Interviewer: The target is an Inhibitor I9 domain-containing protein from Agaricaceae: MLNRYIVVFKETASEGQIEQYIDRLIAEGGKIHANYDALFKGFSAFVPDSLVQLFAQDDLIDYIEADGVVTIQS

The starting nanobody, numbered sequentially, is: QVQLQESGGGLVQAGGSLRLSCAASGSTDGVIAMGWYRQAPGKEREFVAGITKVGGTRYADSVKGRFTISRDNDTVYLQMNSLKPEDTAVYYCAAARLSPSSDVPLDDYWGQGTQVTVSS

Co-folded model of the target and the binder:
Amino acid sequence: MLNRYIVVFKETASEGQIEQYIDRLIAEGGKIHANYDALFKGFSAFVPDSLVQLFAQDDLIDYIEADGVVTIQS
Amino acid sequence: QVQLQESGGGLVQAGGSLRLSCAASGSTDGVIAMGWYRQAPGKEREFVAGITKVGGTRYADSVKGRFTISRDNDTVYLQMNSLKPEDTAVYYCAAARLSPSSDVPLDDYWGQGTQVTVSS
Repeated sequence: MLNRYIVVFKETASEGQIEQYIDRLIAEGGKIHANYDALFKGFSAFVPDSLVQLFAQDDLIDYIEADGVVTIQS
Repeated sequence: QVQLQESGGGLVQAGGSLRLSCAASGSTDGVIAMGWYRQAPGKEREFVAGITKVGGTRYADSVKGRFTISRDNDTVYLQMNSLKPEDTAVYYCAAARLSPSSDVPLDDYWGQGTQVTVSS
């Protein structure tokens, strides 16, 4: 079960660092929903629960917030 | 539903300062970021500055070191120092709020705009 999150990066995060997060997310079974590069840098994504805690602890992440209950099942 | 009310625009000479305010009202609990865009005549609207609900800030390169964004509860301020004629534009407050729709993660809200005119 995947939930949707808004993941917000600190201004110090480079485009390359953000791309590495996206690559890791996809490799772990997540899915990008939308990218943001205006009011804040970040993305909306379906994130496996196992990665949410790792993202929340990362120095590059400003914060992460659940976007409500949005489920992807096959 | 979020309403945004800008104030603080006006006419100022180059080198001067202005402070813009944007008061948010309505369903503000879900707002994750607020900020400012501007649009000069004949140009596209461009990002100026943003602030997240936890205080993280971003600035366009053209305003870094001159503009400061800040927040007090649901009101966001833009302190504009060392103003240049090229800063002349309509300044719009914007907010991104968590959407109740599963198809769209964030809703965008815009103020009516406040005119800033910098004379040489």

Designer: Every structure and change in binding here is predicted, not measured.

Interviewer: In the first trial, does I32→F/G50→M/D103→A enhance predicted affinity over the starting design, our template?

Designer: No, it is greatly diminished, with no reliable pose. In CDR1, I32 rests against target I6 and F40, while G50 skims target L39 and D103 bonds through its backbone to target H33. The larger phenylalanine and methionine may crowd the interface.

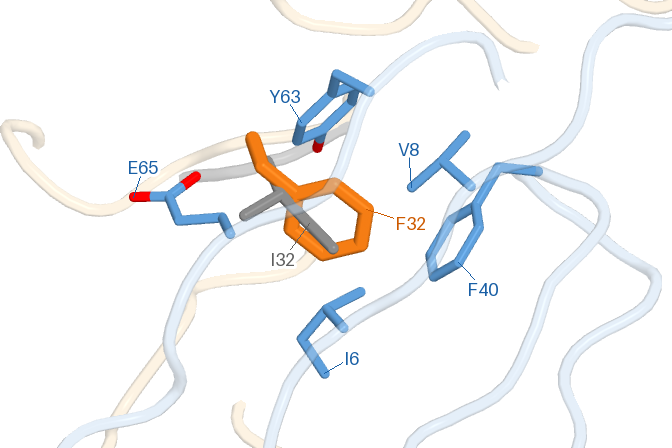
I32→F overlaid on the template pose near target I6, F40 and Y63, with the old side chain gray, the new orange and target residues blue. Throughout, dashed lines are the polar contacts of just the one model drawn; the discussion ignores those that don't recur across predictions.

Interviewer: Is L98→M/P105→L, in CDR3, a stronger binder in the model?

Designer: No, it is predicted to be weaker. M98 keeps target I6 and E65 and adds D67. But L105 gives up proline's contacts with target R4 and S44, touching H33 and A34, and binder D103 loses its backbone bond to H33. Proline's rigid ring may hold this loop in place.

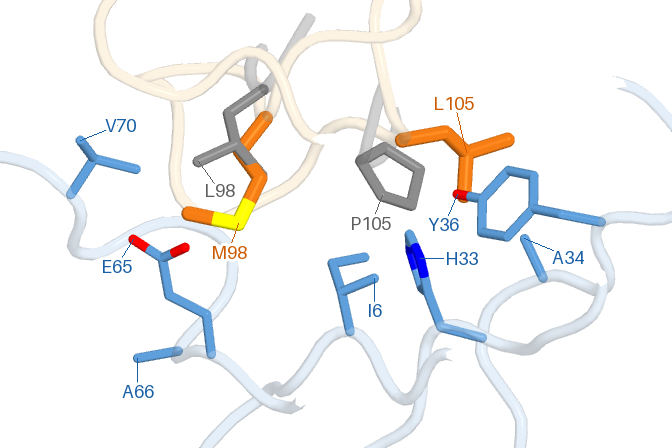
P105→L and L98→M near target I6, H33, A34 and E65.

Interviewer: Would V54→I/R58→F/P105→A tighten or loosen the predicted grip?

Designer: Loosen it greatly, leaving no dependable pose. In CDR2, R58 forms salt bridges with target E11 and D37 and a hydrogen bond to the A38 backbone, none of which a phenyl ring can supply. V54's contact with target Y63 and the proline are also at stake, so the cause is uncertain.

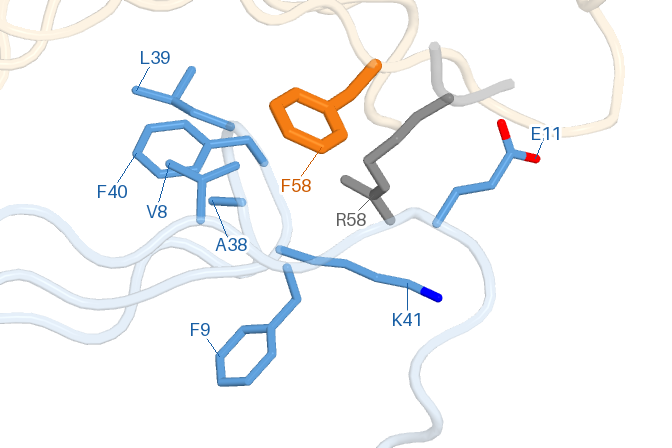
R58→F near target E11, A38, F40 and K41.

Interviewer: After G35→S/R58→N/P105→Y, is the binder expected to attach better?

Designer: No, far less well, and the model cannot place it confidently. Asparagine is short and neutral, probably a poor replacement between the target's acids. Serine also adds polarity beside target L39, and tyrosine replaces the compact proline.

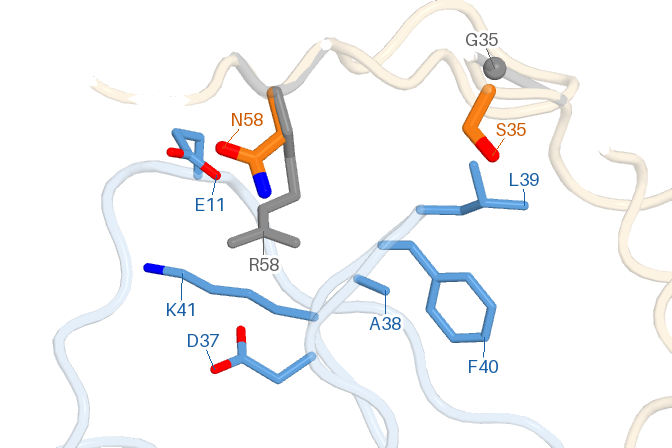
R58→N and G35→S overlaid on the template pose near target E11, D37 and L39.

Interviewer: Does I32→L/T52→W show enhanced computed affinity?

Designer: No, sharply diminished, without a credible pose. Leucine is a modest change beside target I6 and F40. T52 in CDR2 hydrogen-bonds to target D62, and I suspect tryptophan is too large there.

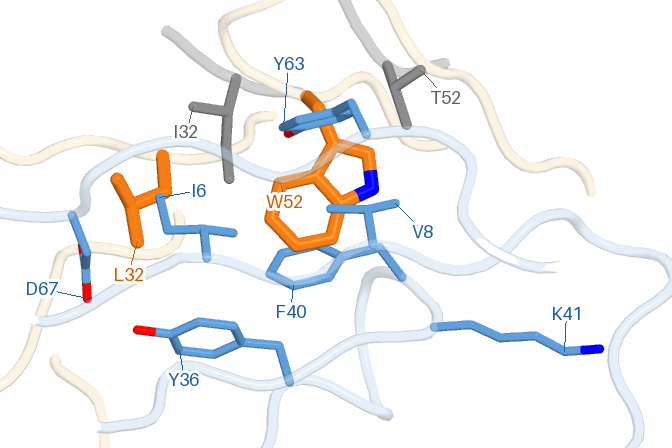
T52→W and I32→L near target I6, V8, F40 and Y63.

Interviewer: Is G35→P/A96→Y/L106→Q predicted to bind more strongly?

Designer: No, much more weakly, and no pose is trustworthy. L106 in CDR3 sits against target I6, Y36 and F40, a hydrophobic patch unlikely to suit glutamine. G35 and A96 only graze target L39, and replacing them could disturb the nanobody's own fold.

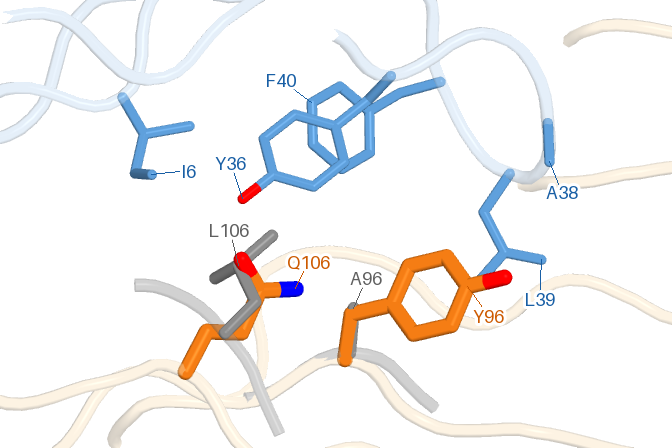
L106→Q and A96→Y overlaid on the template pose near target I6, Y36, L39 and F40.

Interviewer: Would S102→V/L106→M tighten or loosen the modelled hold?

Designer: Neither, likely, so the template stays. Methionine, also hydrophobic, covers the same target I6, Y36 and F40. V102 loses serine's contact with target V70 but keeps the backbone bond to R4.

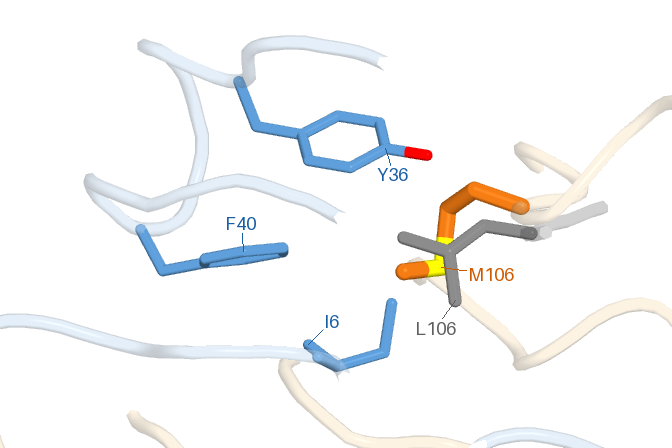
L106→M beside target I6, Y36 and F40.

Interviewer: Does T52→N/R58→K/S102→P attach better in the prediction?

Designer: Yes, better, and it becomes the template. N52 keeps the bond to target D62 and adds packing on V8, D62 and Y63. K58 retains target D37 and A38 but drops the salt bridge to E11, which binder K64 and the Y59 backbone now engage. Binder A33 loses target L39. P102 keeps the bond to target R4 and may stiffen CDR3. No substitution can take sole credit.

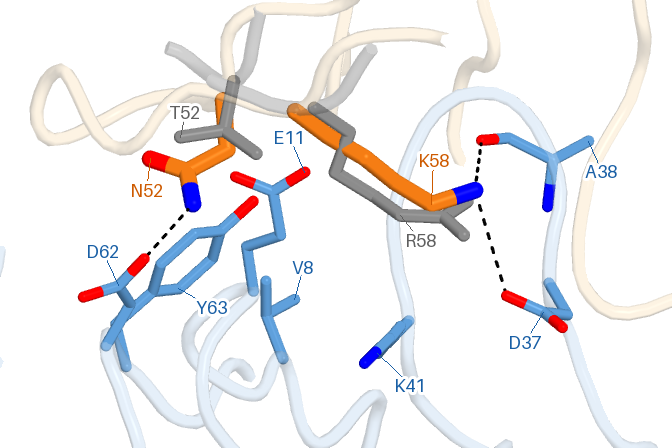
R58→K and T52→N near target V8, E11, D37, D62 and Y63.

Interviewer: Does G35→S/D103→E enhance the expected affinity?

Designer: No, it falls steeply, with no reliable placement. G35 and D103 only brush target L39 and H33 respectively, so the contacts explain little. Every variant so far that replaces G35 fares badly, hinting at limited room, though none changes it alone.

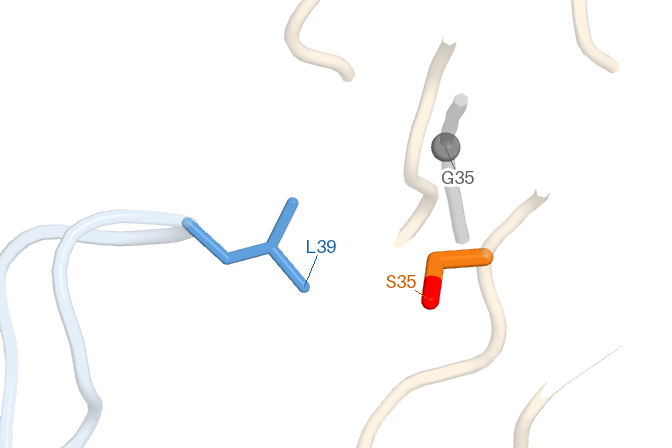
G35→S beside target L39.

Interviewer: Is A33→W/K53→M/V54→Y a stronger binder by prediction?

Designer: No, far weaker, and its pose is unresolved. Methionine cannot form K53's salt bridge with target E65. Large rings also replace A33, against target F40, and V54, against target D62 and Y63, where they may not fit.

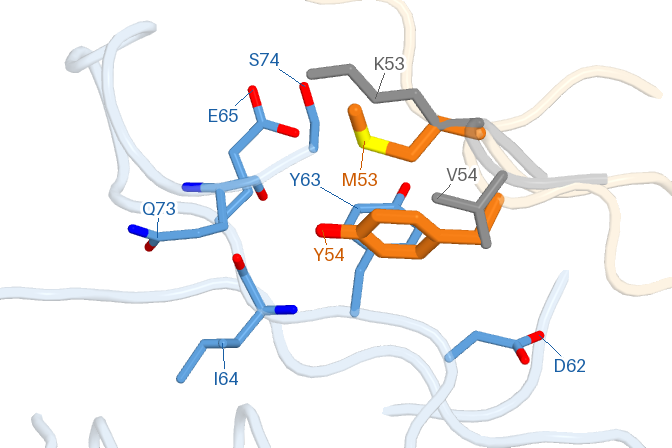
V54→Y and K53→M overlaid on the template pose near target D62, Y63 and E65.

Interviewer: Would Y59→F/V104→P tighten or loosen the computed grip?

Designer: Tighten it, and both carry forward. F59 keeps tyrosine's backbone bond to target E11, while P104 loses valine's faint contact with target R4. The contacts don't explain the gain, though another proline might steady CDR3.

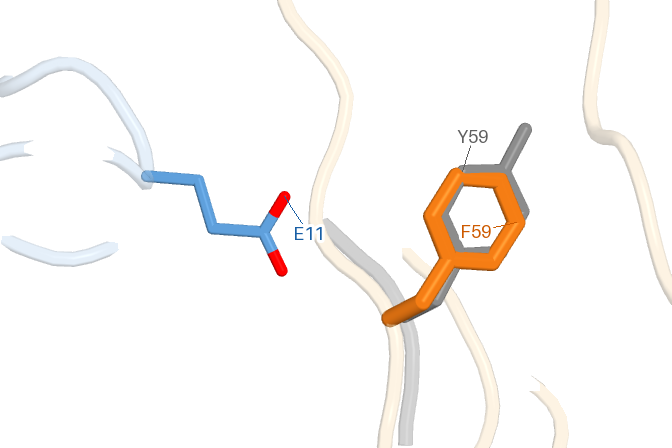
Y59→F beside target E11.

Interviewer: With P100→G/D108→E, is attachment predicted to improve?

Designer: Yes, it improves, giving a new template. Neither CDR3 position has a lasting target contact beforehand, and afterwards G100 merely grazes target V69. Binder S101 regains a backbone bond to target R4, while binder I32 stops packing on Y63. Glycine may let the loop settle differently.

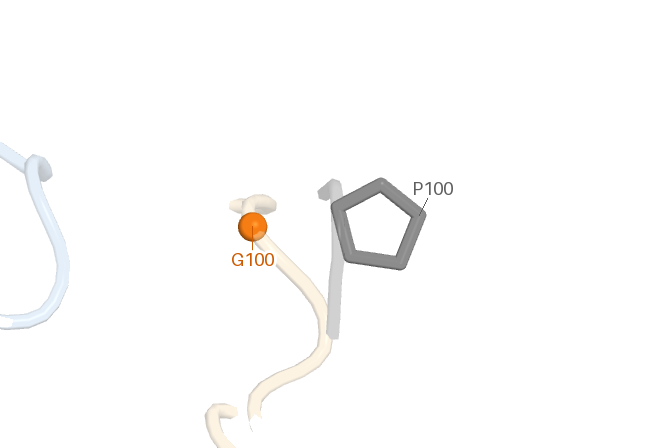
P100→G, with no target residue close enough to draw.

Interviewer: Does K53→I/F59→Y show enhanced affinity in the model?

Designer: No, diminished. I53 still touches target Y63 but loses the E65 salt bridge, and Y59 keeps the backbone bond to target E11. Binder I32 trades its backbone bond to target Y63 for packing, amid other shifts. The missing charge is a plausible cause, but tyrosine may contribute.

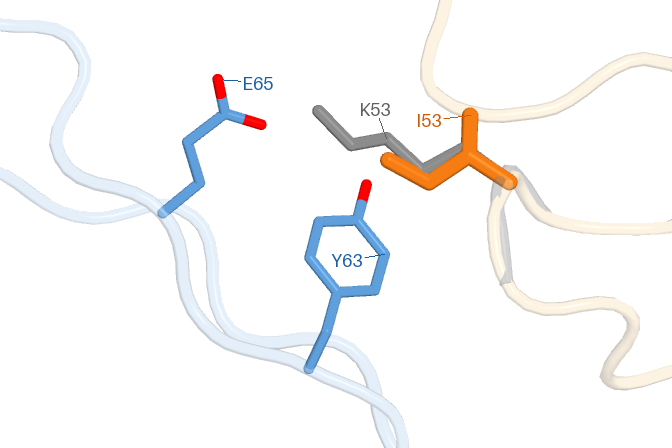
K53→I beside target Y63 and E65.

Interviewer: Is F59→Y/P102→S expected to be a stronger binder?

Designer: No, a weaker one. The backbone bonds survive, from 59 to target E11 and from 102 to target R4 and H33, so the contacts offer no explanation. Both substitutions restore starting residues, and serine may leave CDR3 floppier.

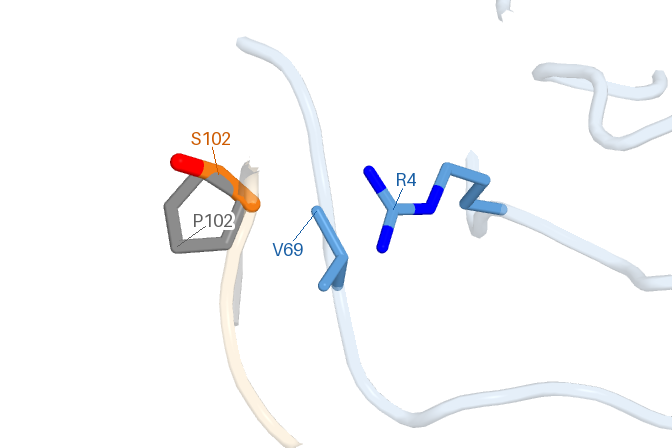
P102→S near target R4 and V69.

Interviewer: Would I32→L/K58→R tighten or loosen the predicted hold?

Designer: Probably neither, and the template stays. L32 swaps target F40 for I6, keeping the backbone bond to Y63. R58 bridges target E11 as well as D37, but approaches the like-charged K41, and binder F59 and K64 lose E11. These changes may cancel.

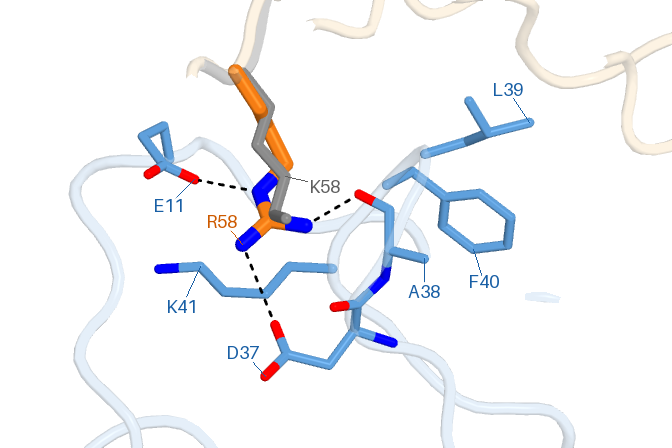
K58→R near target E11, D37, A38 and K41.

Interviewer: After I32→L/N52→H/F59→W, does the modelled binder attach better?

Designer: No, far less well. L32 moves from target F40 to I6 and E65, H52 keeps asparagine's partners, and W59 loses the backbone bond to target E11. Binder V54 and L98 lose target D62 and D67 respectively. Since the previous trial tolerates L32, I suspect the larger rings at 52 or 59.

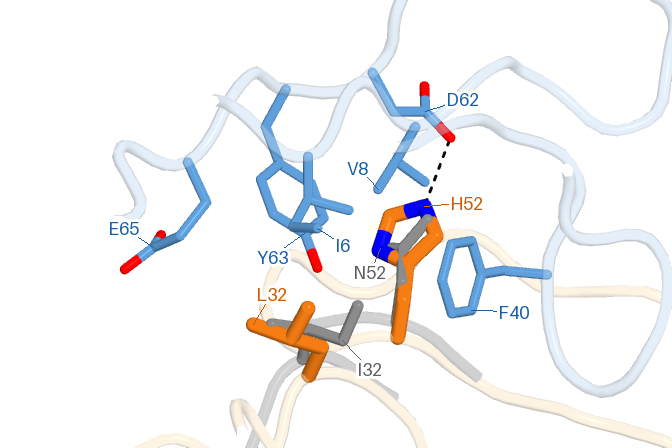
N52→H and I32→L near target I6, V8, D62 and Y63.

Interviewer: Does G35→L/G56→F/A95→L enhance predicted affinity?

Designer: No, it is heavily diminished, with no convincing pose. G35 and A95 lie at the edge of target L39, and G56 near target D62. Enlarging these small residues may cause crowding or distort the nanobody.

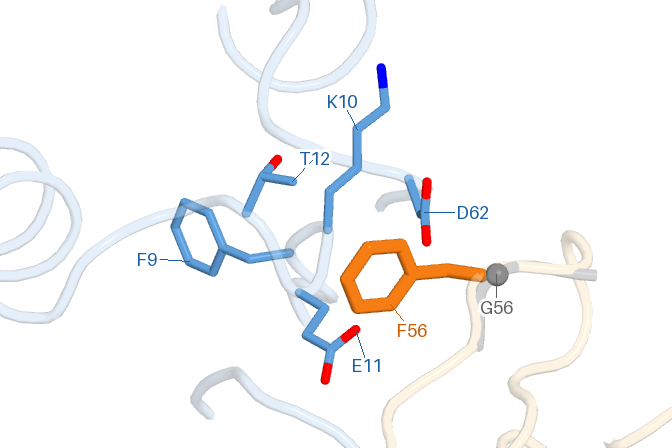
G56→F overlaid on the template pose near target K10, E11 and D62.

Interviewer: Which design is best overall?

Designer: The one carrying T52→N/R58→K/Y59→F/P100→G/S102→P/V104→P/D108→E. It is predicted to bind far better than the start, with moderate confidence in the interface. Its sequence is: QVQLQESGGGLVQAGGSLRLSCAASGSTDGVIAMGWYRQAPGKEREFVAGINKVGGTKFADSVKGRFTISRDNDTVYLQMNSLKPEDTAVYYCAAARLSGSPDPPLDEYWGQGTQVTVSS

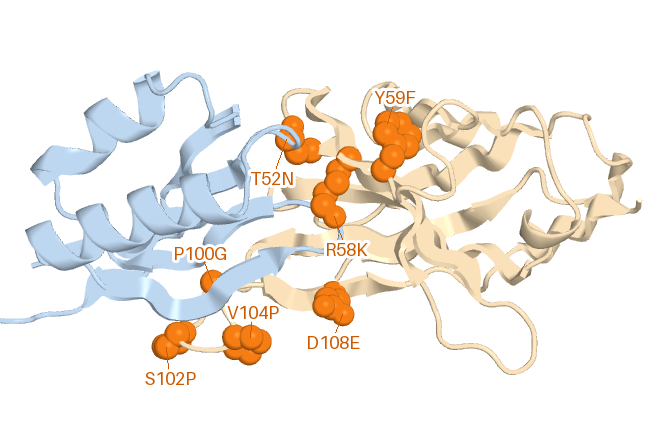
The final complex, with the target pale blue, the binder pale orange and side chains that differ from the start as orange spheres.

Interviewer: What does this target want from a binder?

Designer: The predictions favor hydrophobic cover for target I6, Y36, L39 and F40, supplied by binder I32, A33, Y37, F47, L98 and L106. Leucine at 32 and methionine at 106 appear tolerated.

They favor positive charges facing the target's acids: K53 for E65, lysine or arginine at 58 for D37, and K64 for E11. A compact polar residue at 52 suits target D62, with V54 against target Y63 and phenylalanine at 59. In CDR3, they favor backbone bonds to target R4 and H33, with prolines at 102, 104 and 105 and glycine at 100.

They disfavor removing the charge at 53 or 58, making 106 polar, placing large rings at 52 or 54, and enlarging small residues such as A33, G35 and G56. Every trial combines substitutions, so each of these preferences remains an inference.